# A minibinder against a bacterial DUF6378 protein

The binder covers a stretch of helical surface and an adjoining loop on a bacterial DUF6378 domain-containing protein. Aromatic, aliphatic and charged side chains all line this surface.

Target sequence: MNATDIATKAAELIGGDRAEQHGDKHKTFARIAAYWTVYLQNRPNPEAPISAVDVGFMMADLKKARAQAGLFNIDDFVDHIGYIACAGEIATRETKR

Starting binder, 64 residues: MSKKEKRLIKYLKRLKNSLKESQETAEYYKKNGLDNPDNDGDDFTKAYIILLKIMIKRAERKLQ

The predicted pose of the binder on its target:
Amino acid sequence: MNATDIATKAAELIGGDRAEQHGDKHKTFARIAAYWTVYLQNRPNPEAPISAVDVGFMMADLKKARAQAGLFNIDDFVDHIGYIACAGEIATRETKR
Amino acid sequence: MSKKEKRLIKYLKRLKNSLKESQETAEYYKKNGLDNPDNDGDDFTKAYIILLKIMIKRAERKLQ
């Protein structure tokens, strides 16, 4: 199953009856799953364990997905920047050893 | 069993362990009233469980 198929399945799991019952939350989770699927597939080894740098990028994707949900909240943007800064800091420490 | 199949089985086992741990974390948040929008960990955990289930199904199909 390619990344597009995975993103489609995530949307189906989230968007069906749950979208009717829960609205924006299900769309947000589907958006997160799509971002994470593409991110993980584009790593040099897509099957490698999740690293601390990966978590930083994935948390930033989560904040991006929440920012897109329609209710404006500046904290989503601030948190996105913060998680990217964390990922960069961790990556810098691992490189300098 | 091929080296590729052995690697995929090990990968699948790792995914299932991660799913179990994530489900336990989500249950902890629910039982303790931490399953709310202010807890980024709860949102991460719920989204990650969905992704892990998809990855597990994909890995299982590759072993057929």
């Amino acid at each position: 199953m390619n990344a597009t198929d995975i993103a489609t399945k995530a949307a189906e799991l989230i968007g069906g009856d749950r979208a009717e019952q829960h609205g924006d939350k299900h769309k947000t989770f589907a958006r997160i799953a799509a971002y994470w699927t593409v991110y993980l597939q584009n790593r040099p080894n897509p099957e490698a364990p999740i690293s601390a740098v990966d978590v930083g990028f994935m948390m930033a994707d989560l904040k991006k997905a929440r920012a897109q949900a329609g209710l404006f909240n500046i904290d989503d943007f601030v948190d996105h920047i913060g998680y990217i800064a964390c990922a960069g800091e961790i990556a810098t420490r691992e490189t300098k050893r | 069993m091929s080296k590729k199949e052995k690697r995929l089985i090990k990968y699948l086992k790792r995914l299932k362990n991660s799913l179990k741990e994530s489900q336990e974390t989500a249950e902890y948040y629910k039982k303790n009233g931490l399953d709310n929008p202010d807890n980024d960990g709860d949102d991460f955990t719920k989204a990650y469980i969905i992704l892990l289930k998809i990855m597990i199904k994909r890995a299982e199909r590759k072993l057929q």

All structures and outcomes here are predicted by a model, and none is measured in an experiment. Each trial edits the template, meaning the best binder so far, and is compared with it. Residues belong to the binder unless marked as the target's.

## Along the binder's two helices

Problem 1: The starting binder has no reliable placement on the target, so its contacts are unknown. What does D43W/F44I do in helix 2?

Solution: The calculation disfavors it. Trading an acid for a large ring, and a ring for a branched chain, leaves the placement uncertain and the loss unexplained.

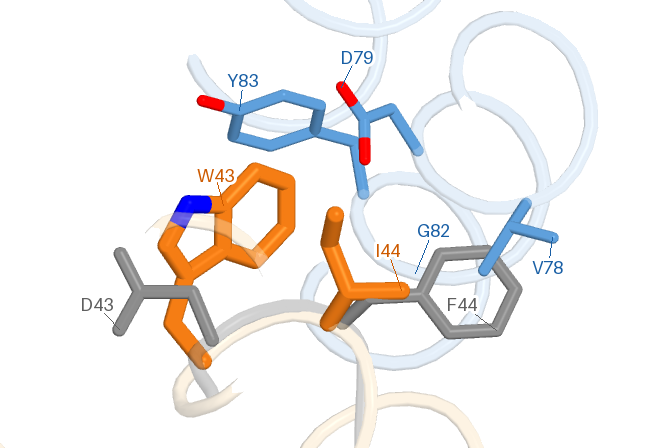
D43W/F44I, with the old binder laid onto the new pose: old side chains gray, new ones orange, and target V78, D79, G82 and Y83 blue. Only one of the repeated predictions is pictured each time, with dashes for its possible hydrogen bonds; the text goes by what most predictions agree on, which may be fewer bonds.

Problem 2: How does I50V, which trims one carbon from a helix 2 side chain, fare?

Solution: Predicted binding is about the same, and the pose remains unsettled. The template stays.

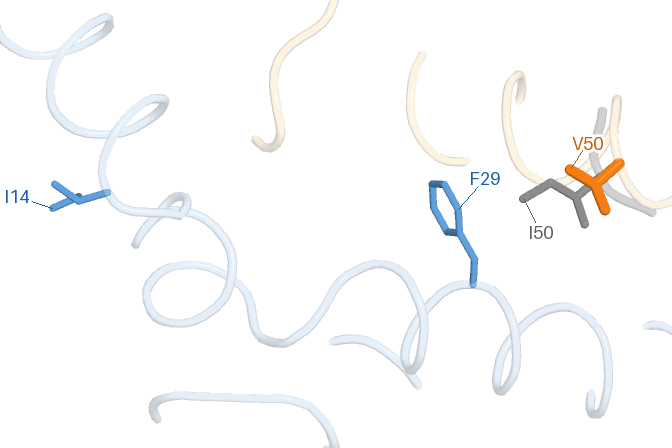
I50V with target I14 and F29.

Problem 3: What if D40G/F44A removes an acid and an aromatic ring from helix 2?

Solution: The variant underperforms in silico. Glycine may loosen the helix, but there are no dependable contacts to interpret.

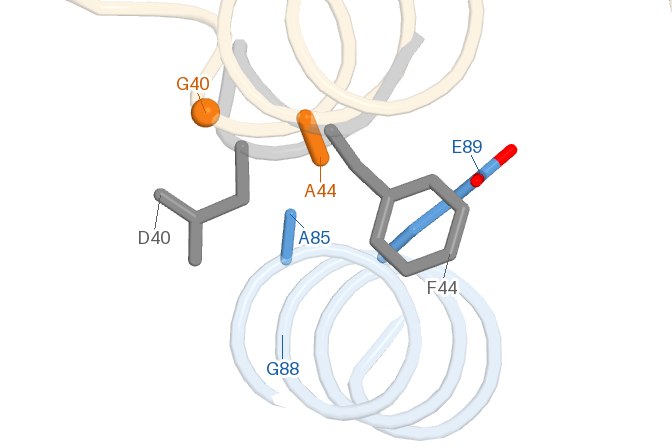
D40G/F44A with target A85, G88 and E89, the old binder overlaid on the new pose.

Problem 4: S18A/Y48M removes a hydroxyl from helix 1 and swaps a helix 2 ring for a flexible chain. What follows?

Solution: The modelled interaction gets weaker. With neither design reliably placed, the cause is unclear.

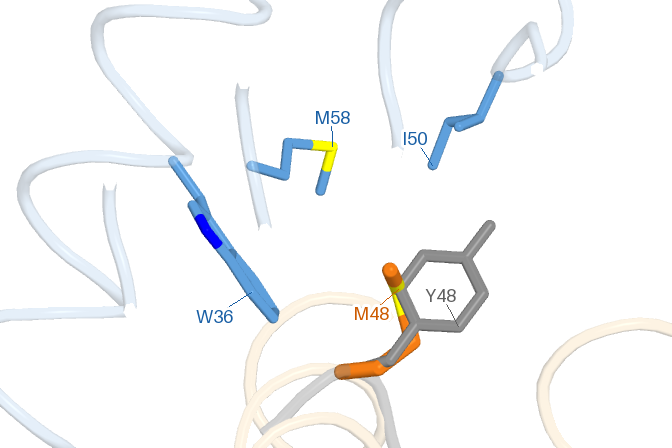
Y48M with target W36, I50 and M58.

Problem 5: What happens when L51Y adds an aromatic ring to helix 2?

Solution: The calculation shows no real preference and still finds no convincing pose. Leucine stays.

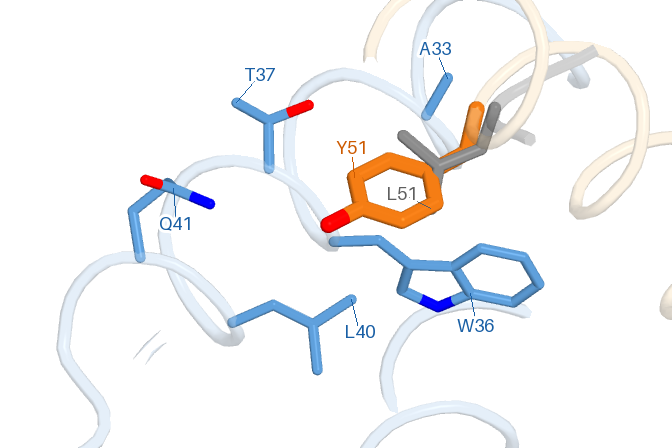
L51Y with target A33, W36, T37, L40 and Q41.

Problem 6: What comes of Q23L/M55L, which puts a leucine in each helix?

Solution: The pair is predicted to improve binding and enters the template. The binder now has a defined pose, with L55 grazing target L40 and L23 making no lasting contact. Leucine may stabilize the helices, though neither edit can be credited alone.

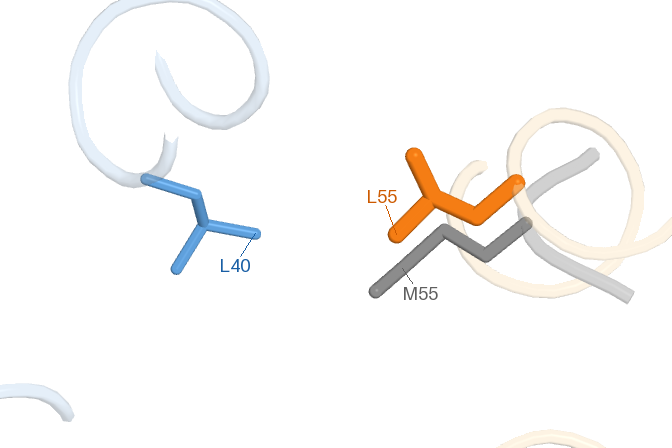
M55L with target L40.

## The charged edges of the site

Problem 7: In helix 2, D40 rests on target M59, forms a salt bridge with target K63 and hydrogen-bonds to target Y83, near the like-charged target D79. Y48 lies against target W36, I50 and M58. What does D40E/Y48I do?

Solution: The modelled interaction gets much weaker, and the pose becomes uncertain. A longer acid may miss its partners, and isoleucine may cover less surface than the ring.

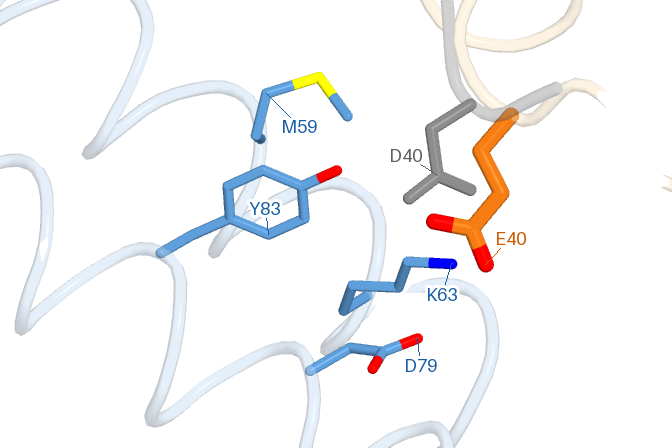
D40E laid onto the earlier pose, with target M59, K63, D79 and Y83.

Problem 8: In helix 1, R7 brushes target E47, while R14 hydrogen-bonds to that residue's backbone and leans on target P49. How does R7H/R14Q fare?

Solution: It is expected to be a weaker binder and has no clear placement. Shorter, largely uncharged side chains may hold this target loop less well.

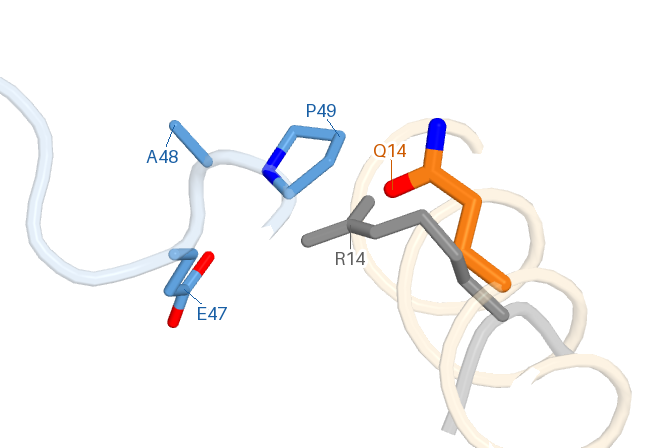
R14Q with target E47, A48 and P49.

Problem 9: K30 in helix 1 has no regular target partner, whereas D40 pairs with target K63. What about K30N/D40Q?

Solution: The calculation strongly disfavors it, and no trustworthy pose remains. Neutral glutamine cannot form the salt bridge, a plausible cause, although K30N may contribute.

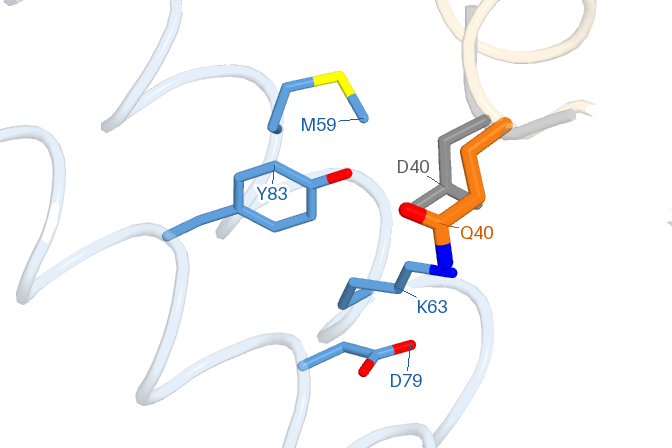
D40Q laid onto the earlier pose, with target M59, K63, D79 and Y83.

Problem 10: R14K keeps the positive charge where arginine meets target E47 and P49. What is its effect?

Solution: This single edit is predicted to impair binding severely, leaving the placement in doubt. Charge alone appears insufficient: arginine's flat guanidinium group probably offers hydrogen bonding and packing that lysine cannot match.

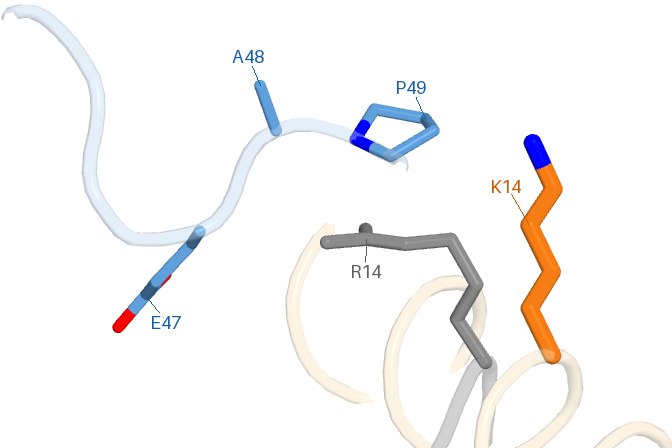
R14K with target E47, A48 and P49.

## Helix 2 and the target's aromatic patch

Problem 11: L23 has no persistent target contact, and I50 sits against target F29. What does L23P/I50M bring?

Solution: It underperforms badly in silico and loses its defined pose. Proline probably disrupts helix 1, which obscures any effect of methionine.

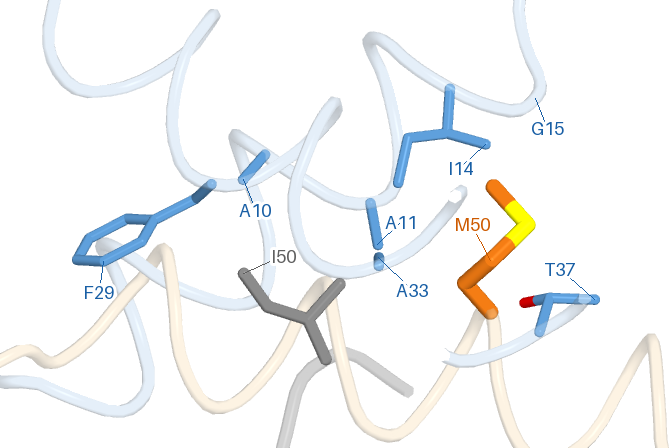
I50M laid onto the earlier pose, with target residues including I14, F29 and A33.

Problem 12: D43 forms a salt bridge with target R66, and L51 rests on target W36. How does D43A/L51V compare?

Solution: Predicted binding holds level, and the template stays. A43 lightly touches target F29 and L62, V51 meets target A33 and W36, and A47 gains contact with target F29. The new packing may offset the lost bridge.

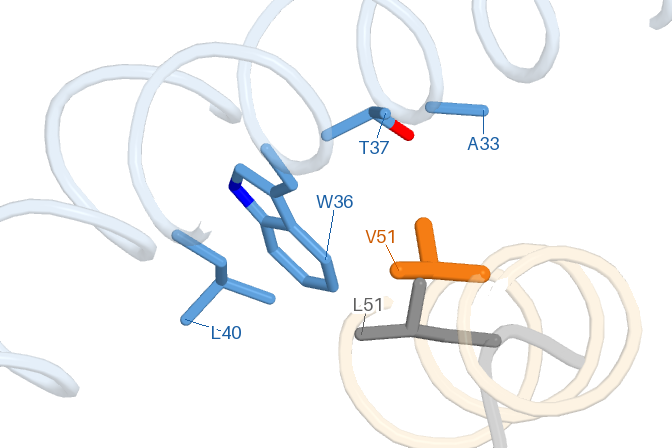
L51V with target A33, W36, T37 and L40.

Problem 13: Y48 covers target W36, I50 and M58. What happens with Y48R?

Solution: A far weaker binder is expected, with no reliable pose. This nonpolar patch probably suits a ring much better than a charged group that is costly to bury.

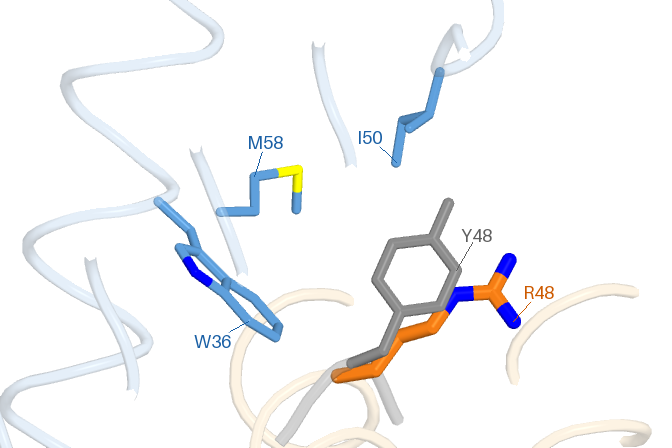
Y48R with target W36, I50 and M58.

Problem 14: P37, in the binder's loop, makes no sustained contact, while L51 touches target W36. What does P37G/L51T do?

Solution: The calculation strongly favors it, and both edits carry forward. G37 skims target K25, and T51 stays on target W36. R14 adds a hydrogen bond to the backbone of target A48, and L55 settles against target Q41. A more flexible loop, a smaller residue at 51, or both may let the helices seat better.

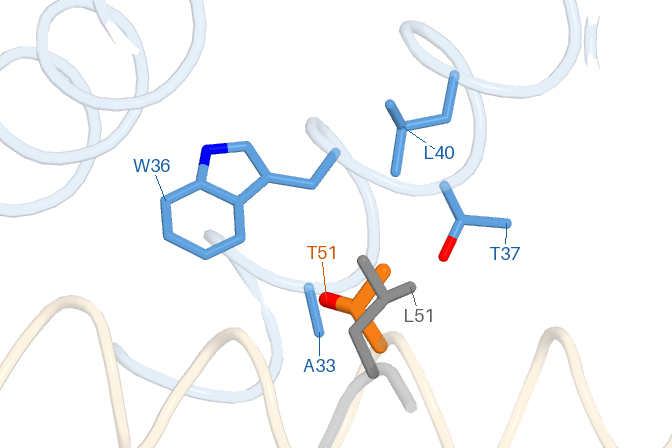
L51T with target A33, W36, T37 and L40.

Problem 15: K46 in helix 2 lies against target F29. What is the effect of K46M?

Solution: The modelled interaction gets stronger, so M46 joins the template. It keeps the same partner, while D40 loses its hydrogen bond to target Y83. An uncharged chain of similar length probably suits the nonpolar ring better.

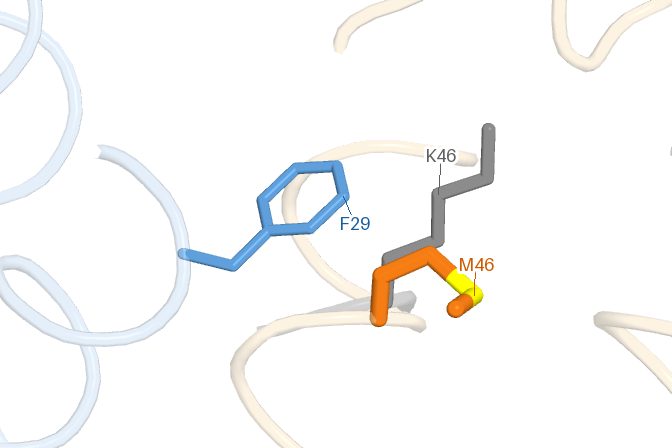
K46M with target F29.

Problem 16: D43 now touches target F29 as well as pairing with target R66, and Y48 still covers target W36, I50 and M58. How does D43Y/Y48R fare?

Solution: It is predicted to impair binding. Y43 spreads across target K25, T28, F29, I32, L62 and R66, but R48 only grazes target W36 and I50. D42 gains a salt bridge to target K25, F44 trades target M58 for L62, and D40 leaves target M59. Since Y48R is also disfavored alone, its cost probably outweighs any benefit from Y43.

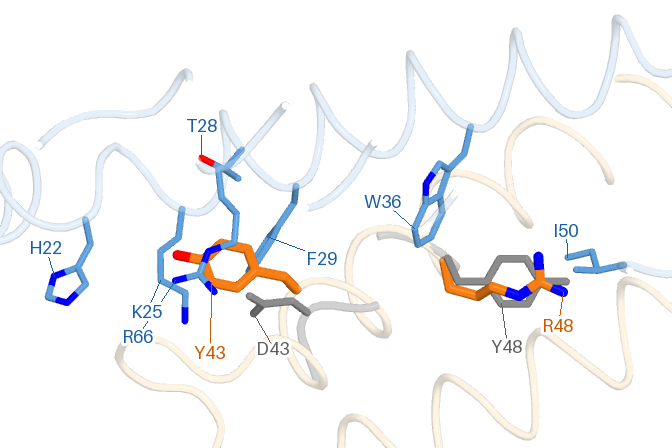
D43Y/Y48R with target residues including K25, F29, W36, I50 and R66.

Problem 17: Neither D42 nor K53 in helix 2 consistently touches the target. What comes of D42Y/K53E?

Solution: The variant outperforms the template in silico and replaces it. Y42 lies against target F29, E53 has no steady partner, and loop residue D38 gains a salt bridge with target R66. The added ring contact and bridge may explain the gain, but the edits are not tested separately.

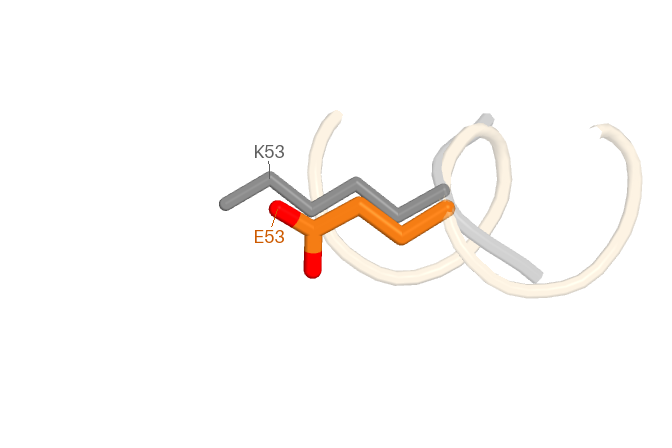
K53E, with no target residue near enough to draw.

Problem 18: Y48 contacts target W36 and I50, and L55 contacts target Q41. What does Y48F/L55K do?

Solution: The modelled interaction becomes far weaker. F48 keeps those partners, but K55 merely brushes target L40 and P46. F44 loses target M58, and T51 loses target W36. The missing hydroxyl, the new charge, or both may shift helix 2.

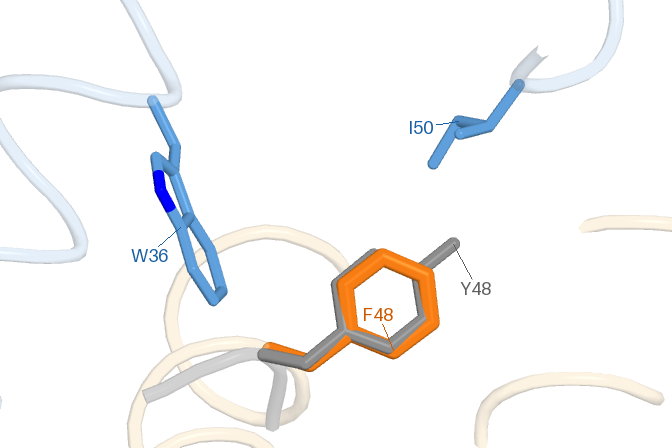
Y48F with target W36 and I50.

Problem 19: F44 nestles among target W36, M58 and M59, while binder I50 meets target F29 and A33. What follows from F44H/I50W?

Solution: The calculation heavily disfavors the pair. H44 retains only target W36, and W50 meets target F29 and A30. Polar histidine probably suits the methionines poorly, and tryptophan may be too bulky for its site.

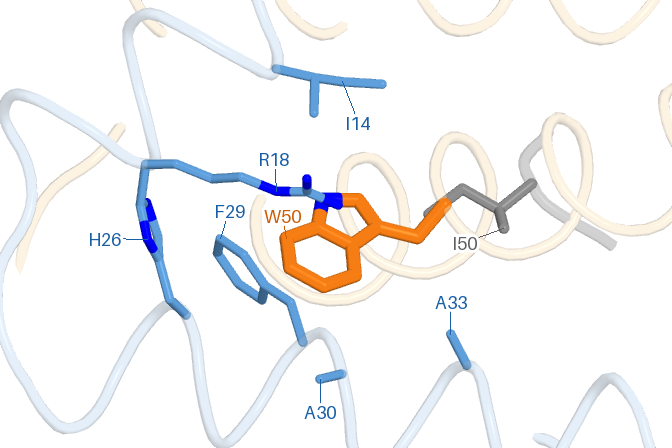
I50W with target residues including F29, A30 and A33.

## The whole interface

The best design comes from trial 17 and carries Q23L/P37G/D42Y/K46M/L51T/K53E/M55L. Its interface is modelled with confidence, and it is expected to bind far more strongly than the starting design.

Final sequence: MSKKEKRLIKYLKRLKNSLKESLETAEYYKKNGLDNGDNDGYDFTMAYIITLEILIKRAERKLQ

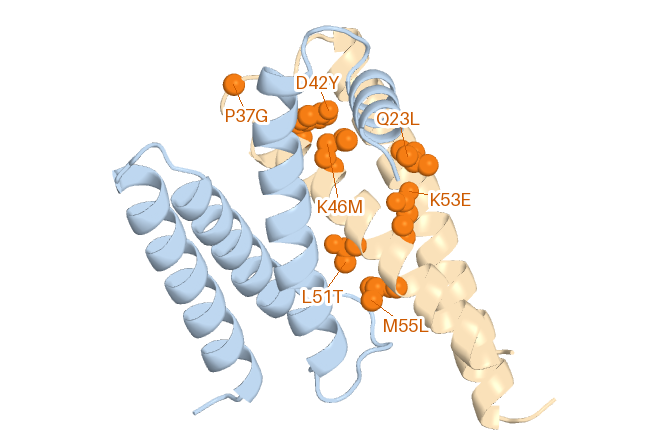
The final complex, with the target pale blue, the binder pale orange and the side chains that differ from the start as orange spheres.

The predictions favor a largely nonpolar helix face across the target's aromatic patch. F44 and Y48 place rings against target W36, reaching target M58 and M59 and target I50 respectively. Small A47 and T51 also meet target W36, while Y42, M46 and I50 gather around target F29. L55 extends the contact to target Q41. L23, G37 and E53 arrive in favored pairs, so their individual value is unknown.

At the edges, the favored design uses specific polar partners. Aspartates at 38, 40 and 43 face target R66, with D40 also reaching target K63, although D43 appears replaceable. R7 pairs with target E47, and position 14 calls for arginine to hold the backbone of that loop.

The calculations argue most directly against lysine at 14 and arginine at 48. Paired edits also suggest avoiding changes to D40, F44 or Y48, a bulky ring at 50, a charge at 55 and proline within helix 1.